Substitutions in a minibinder against arsenate reductase

The target is an arsenate reductase from Pseudomonadota, possibly one domain of a larger protein, and the binder is an 89-residue minibinder.

Target sequence: MTSHITLYGLKNCDTMRKAGRWLTQAGLDWQLHDWRRDGVPAALLRELAGKLGWEKLLNRTSQTWRQLPEAERQALLQASGAEAQARALKLMQAHPALIRRPVLQLRTEKEGKTRFLLRFSPETYAEFFAGNNF

Starting binder sequence: NLLLKKEAMKKIKELEKYSGKPSKKRDEAIFDLEDFVPELFEQNPNGFSEKDIQDLMELLDDLFEKIKDDVPGFDFDKFKKQMYDIFKQ

A model of the two together, with the target as the first chain:
Amino acid sequence: MTSHITLYGLKNCDTMRKAGRWLTQAGLDWQLHDWRRDGVPAALLRELAGKLGWEKLLNRTSQTWRQLPEAERQALLQASGAEAQARALKLMQAHPALIRRPVLQLRTEKEGKTRFLLRFSPETYAEFFAGNNF
Amino acid sequence: NLLLKKEAMKKIKELEKYSGKPSKKRDEAIFDLEDFVPELFEQNPNGFSEKDIQDLMELLDDLFEKIKDDVPGFDFDKFKKQMYDIFKQ
């Protein structure tokens, strides 16, 4: 059985290190995708928003969010539906620190399925992998 | 300053260890602080403006309002003052 594990985020973040350490200690092979080094592909971001929701993905408690021009923040907060998602994705592409981290991606070749989990805790990671054949 | 950053992260760790019961809201608040505080130091190597400090104080107010029932008896006013004093330096 072959699976591909990718951890998305910013390399020098404590939660990224904790998540990576957990995966390694669980005997899992995984790869880092650092948004600043490796980019934020528009198609990937749309897939994440489709599966997780842009509201969960966008970190509005970050300093980066608070320092955005007020007009940009209000334009998103007052938008709805597809417009709100499009605005949120553009902001996240321009400012990767707005993307909540880590994002865990599991792609299993046997099933041809891709699953995502947002944020790290030992409990949620254990539950996530317990639901699959590994 | 690395010492001030370590001091601030230590305070967040004390909050993380306070409650005995698991809480999704508390965990999310801790994650938000663990993102915000290092970013604030990274973006302000020469000191913090009054607005930067107020942004942190507002974040702390918002987070504690969400988790107050999950950390009964935690001295939020003391925690907030300790964080303010670290960043005011």

The site on the target combines helices and loops. The helices contribute D14, T15, R17, K18, R36, Q63, T64, R66, Q67 and A97, and the loops contribute L10, N12, C13, N59, T61, S62, R100, R101, R119 and F120. Every structure and binding outcome described here is computed rather than measured. Each round alters the best design so far and is judged against it, beginning with a design that the prediction cannot place reliably on the target.

Round 1 changes E to K at position 39, in the binder's second helix, where the glutamate has no contacts we can trust. The variant underperforms in silico. Its placement is also uncertain, though a reasonable guess is that trading negative charge for positive is unwelcome at a site with so many arginines.

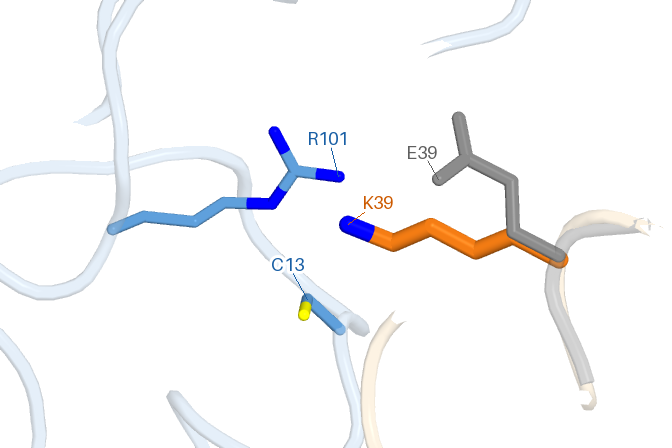
E to K at position 39 near target C13 and R101, with the old binder laid onto the new pose, the old side chain gray, the new one orange and target residues blue. Dashes in these pictures mark polar contacts in a single prediction; some don't hold up in repeat predictions, and the text doesn't count them.

Round 2 tries E to Q at position 28, another second-helix glutamate with no known partner. Predicted affinity falls. Glutamine keeps roughly the same shape without the charge, so the charge may matter, but there is no dependable model of the complex to check.

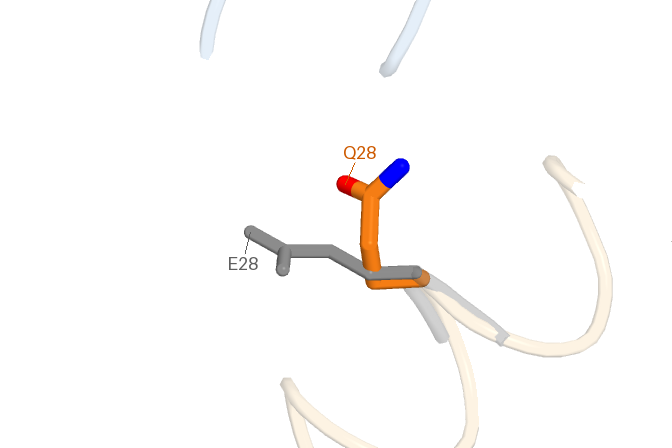
E to Q at position 28, with the old binder laid onto the new pose and no target residue close enough to draw.

Round 3 takes the same glutamate to a smaller residue, E to S at position 28. This is predicted to weaken binding, and the orientation stays unresolved. Both replacements remove an acid, which is perhaps their common cost.

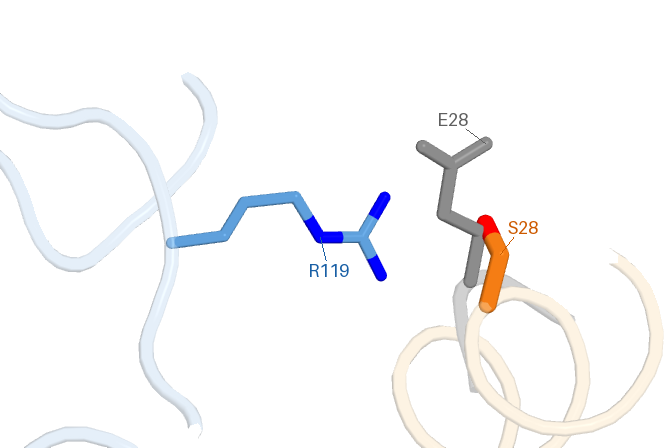
E to S at position 28, shown with target R119.

Round 4 pairs E to L at position 39 with D to G at position 55, in the third helix. Neither original residue has established contacts. The double variant is a poorer predicted binder and has no settled position either. It loses two acids and puts a flexible glycine into a helix, so the blame cannot be apportioned.

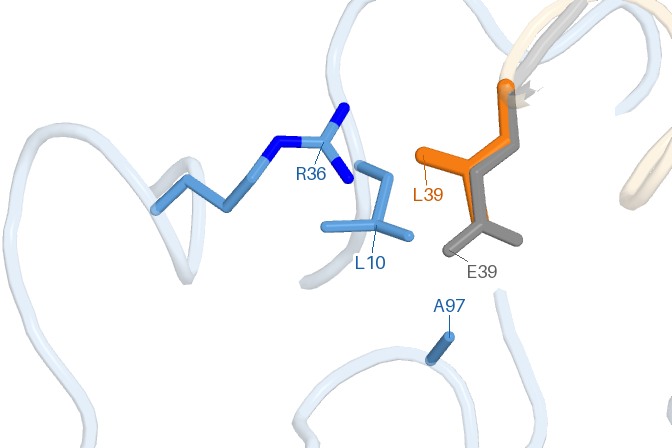
E to L at position 39 near target L10, R36 and A97, with the old binder laid onto the new pose.

Round 5 makes a conservative substitution, E to Q at position 39, whose partners are still unknown. The design is predicted to bind worse, again without a credible placement. Glutamine can still form hydrogen bonds, which suggests that polarity alone does not replace the carboxylate.

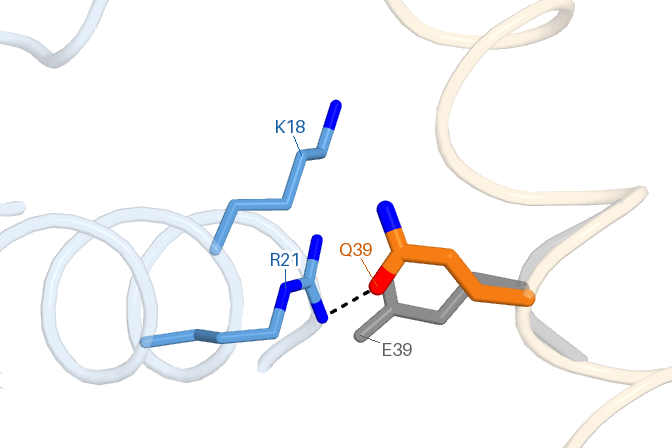
E to Q at position 39 near target K18 and R21, with the old binder laid onto the new pose.

Round 6 changes D to M at position 52, a third-helix aspartate with no assignable contacts. Predicted affinity is about the same, and the starting design stays. The complex remains ill defined, but it seems that not every acid on the binder matters equally.

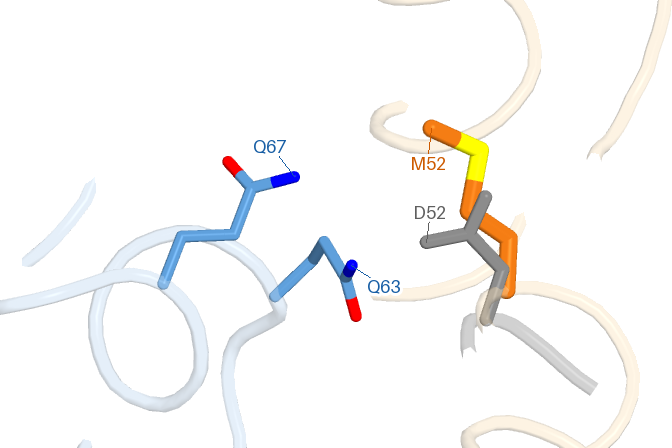
D to M at position 52, shown with target Q63 and Q67.

Round 7 alters its equally unplaced neighbor, K to L at position 51. This variant underperforms in silico. No reliable contacts explain why, though the result shows that removing a positive charge is not automatically useful.

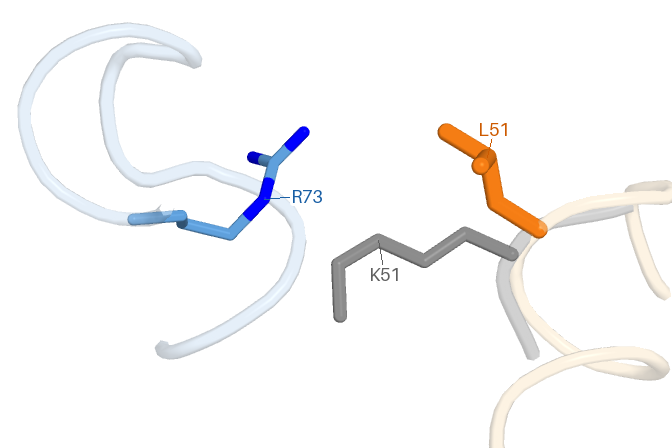
K to L at position 51 near target R73, with the old binder laid onto the new pose.

Round 8 substitutes L to D at position 59, a third-helix leucine whose surroundings on the target are uncertain. Predicted affinity drops, and no clear binding mode emerges. The position may need a hydrophobic side chain, and aspartate is also a poor helix former.

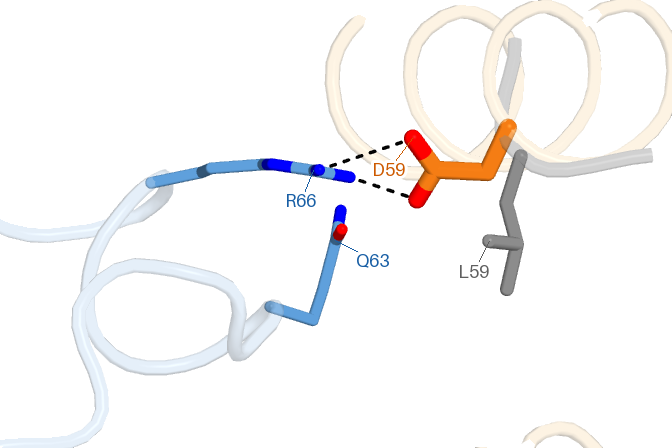
L to D at position 59 near target Q63 and R66, with the old binder laid onto the new pose.

Round 9 shortens a second-helix residue with no established partner, Q to S at position 43. Predicted binding is essentially unchanged, and the substitution is not kept. With the placement still in doubt, this says little about the glutamine's role.

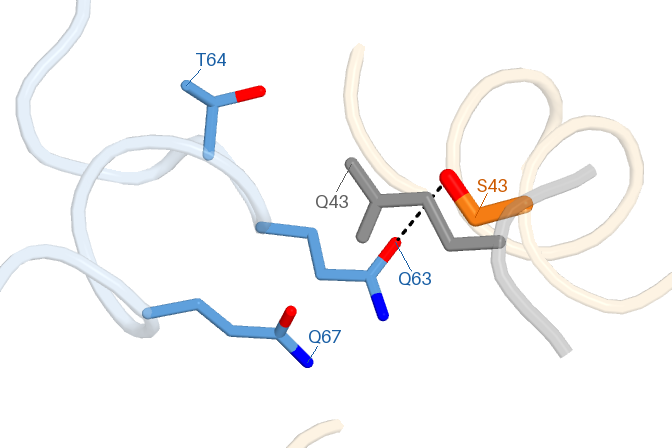
Q to S at position 43, shown with target Q63, T64 and Q67.

Round 10 makes two substitutions in the first helix, L to K at position 4 and K to D at position 13, neither at a residue with known contacts. The pair outperforms the start in silico and becomes the best design so far. The binder now has a well-defined position on the target, yet neither K4 nor D13 touches it consistently. The effect may be indirect, through overall electrostatics or the binder's own fold, and this round cannot separate the two changes.

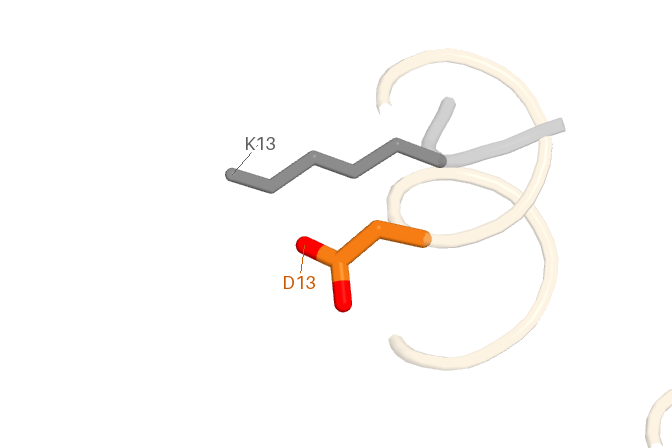
K to D at position 13, with no target residue close enough to draw.

Round 11 changes F to H at position 31, in the second helix, where the phenylalanine rests against target R119 and F120. Predicted affinity holds about level, so F31 stays. Histidine still lies against R119, but exchanges the packing on F120 for a hydrogen bond to its backbone. Elsewhere, binder D13, E16 and E34 gain salt bridges to target K18. Either ring appears to serve, with polar contacts perhaps offsetting the lost packing.

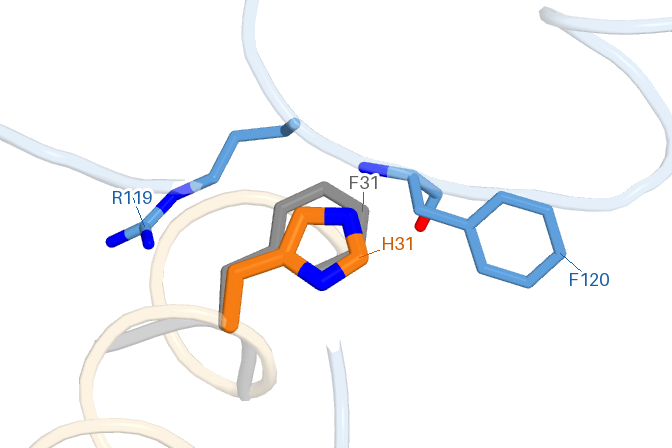
F to H at position 31, shown with target R119 and F120.

Round 12 restores a starting residue, D to K at position 13, while keeping K4. The aspartate has no persistent target contact in the best design so far. The reversion is predicted to bind worse, and the placement becomes uncertain again. K4 alone is therefore not enough, and D13 matters in this background. A lysine here may be repelled by target K18, which the aspartate reaches in the H31 variant.

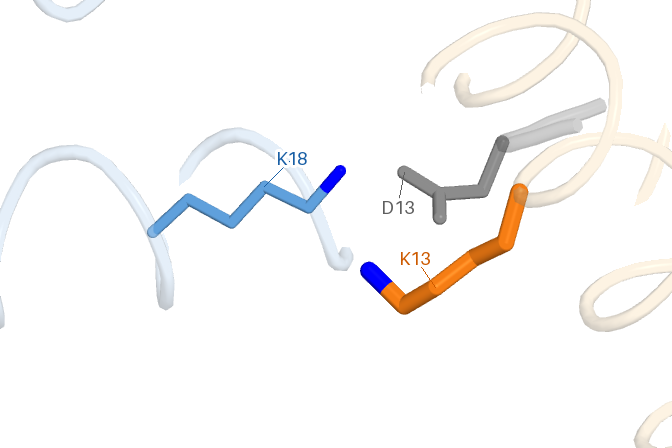
D to K at position 13, shown with target K18.

Round 13 tries D to F at position 32, in the second helix. This aspartate forms salt bridges with target R100 and R119, and both hydrogen-bonds to and packs against T61. Predicted affinity falls sharply, and the binder no longer has a trustworthy position. A bulky, uncharged ring can make neither the salt bridges nor the side-chain hydrogen bond, so the likely cause is the loss of a polar anchor.

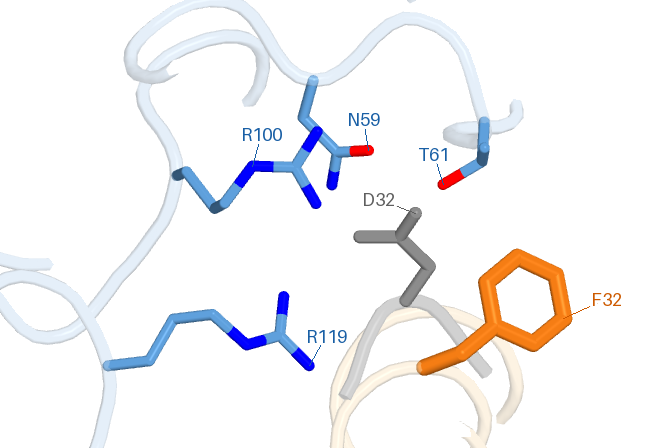
D to F at position 32, shown with target N59, T61, R100 and R119.

Round 14 substitutes L to F at position 59, where the leucine only grazes target T61 and R66. The variant is a far better predicted binder and is carried forward. The phenylalanine packs against T61, probably because its larger ring fills space that leucine leaves open. Together with the aspartate of round 8, this suggests that the position favors hydrophobic bulk.

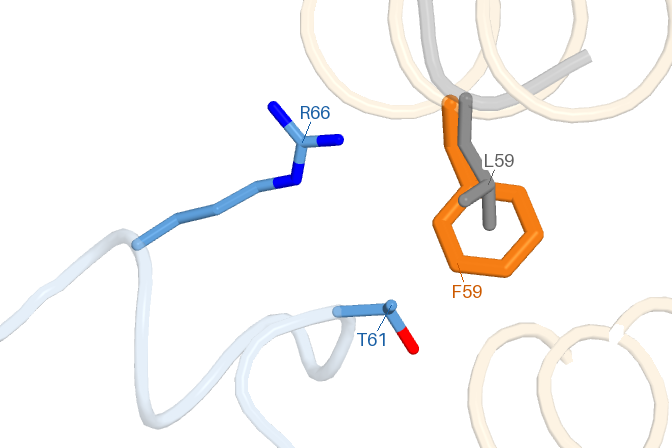
L to F at position 59, shown with target T61 and R66.

Round 15 changes P to D at position 38, a second-helix proline with no consistent target contact. This is predicted to strengthen binding, and it joins the best design so far. The aspartate sits against target C13 and hydrogen-bonds to the backbone of D14, while binder D32 stops packing on T61 and binder E34 on T15. A carboxylate is a good acceptor for backbone amides near the start of a helix, which may explain the gain. Removing proline could also ease strain in the binder's helix.

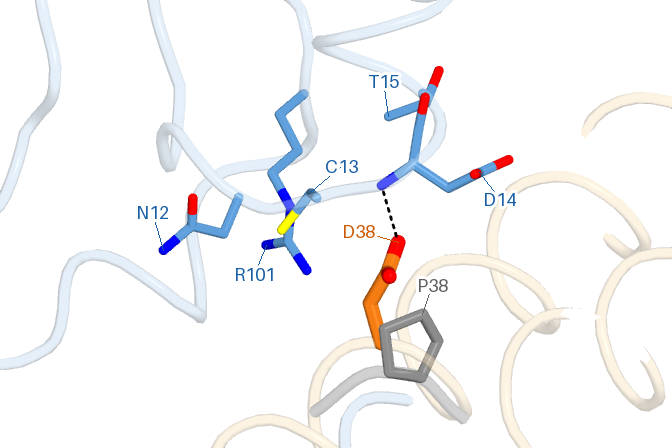
P to D at position 38, shown with target N12, C13, D14, T15 and R101.

Round 16 combines F to R at position 31 with D to R at position 38. The phenylalanine lies against target R119 and F120, and the aspartate meets C13 and the D14 backbone. The design is predicted to bind far worse and loses its defined orientation. Both arginines would bring positive charge toward a basic surface, so repulsion is plausible, but neither is tested alone.

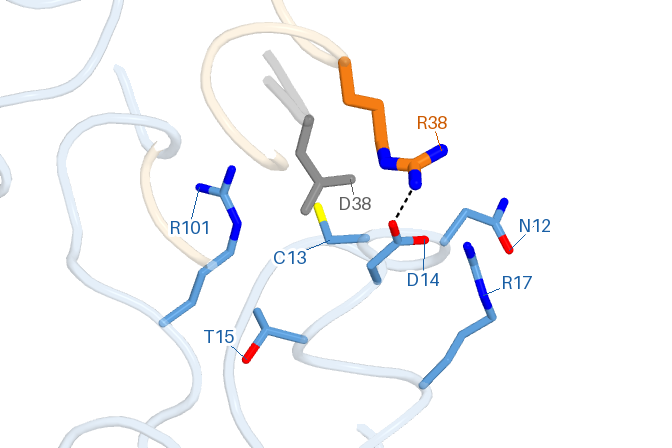
D to R at position 38, shown with target N12, C13, D14, T15, R17 and R101.

Round 17 tries E to I at position 39. In the current model, the glutamate packs against target S62 and Q63 and hydrogen-bonds to the backbones of Q63 and T64 and to the T64 side chain. The variant underperforms by a wide margin in silico. Isoleucine packs against S62, A97 and R101 but makes none of those hydrogen bonds. Binder D32 also loses its salt bridges to R100 and R119, and F31 its contact with F120. In return, D32 regains packing on T61, and D38 gains contacts with target D14 and the T15 backbone, evidently too little to compensate. The glutamate seems to hold the helix in register, and the earlier lysine, leucine and glutamine variants are consistent with a need for its carboxylate.

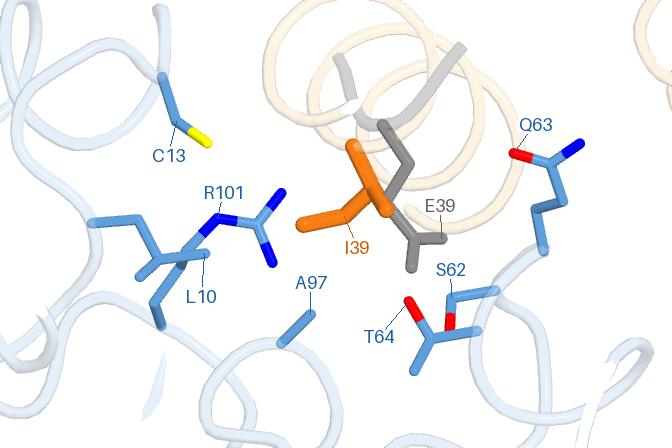
E to I at position 39, shown with target L10, C13, S62, Q63, T64, A97 and R101.

The best design overall comes from round 15 and carries K4, D13, D38 and F59. It is predicted to bind far better than the start, with a confidently modelled interface.

Final binder sequence: NLLKKKEAMKKIDELEKYSGKPSKKRDEAIFDLEDFVDELFEQNPNGFSEKDIQDLMEFLDDLFEKIKDDVPGFDFDKFKKQMYDIFKQ

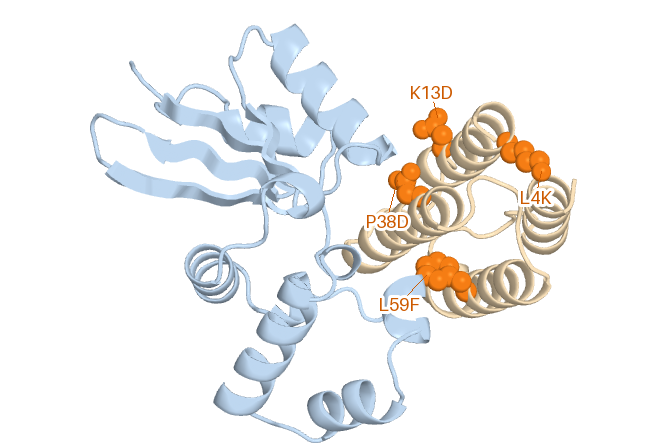
The whole final complex, with the target pale blue, the binder pale orange and the side chains that differ from the start as orange spheres.

For this target, the predictions favor a second helix that presents well-placed acids. Binder D32 pairs with target R100 and R119, E39 hydrogen-bonds to Q63 and T64, and D38 meets C13 and the D14 backbone. Binder D35 bridges to R101 and R119, E34 to K18, E42 to R36 and third-helix E58 to R66, although these four are not tested by substitution. Aspartate is also preferred to lysine at position 13, despite lacking a steady contact.

Around these charges, the predictions favor an aromatic ring at position 31 against target R119 and F120, and a large hydrophobic residue at position 59 against T61. Binder F36 and L40, also untested, add packing around target Q63. The things to avoid are hydrophobic replacements at 32 or 39, loss of the acid at 28 or 39, lysine at 13 and arginines together at 31 and 38. Negative charge is no general remedy, since aspartate at 59 lowers predicted affinity. The acids of the modelled interface seem most useful where an arginine, a lysine or a backbone amide on the target can receive them.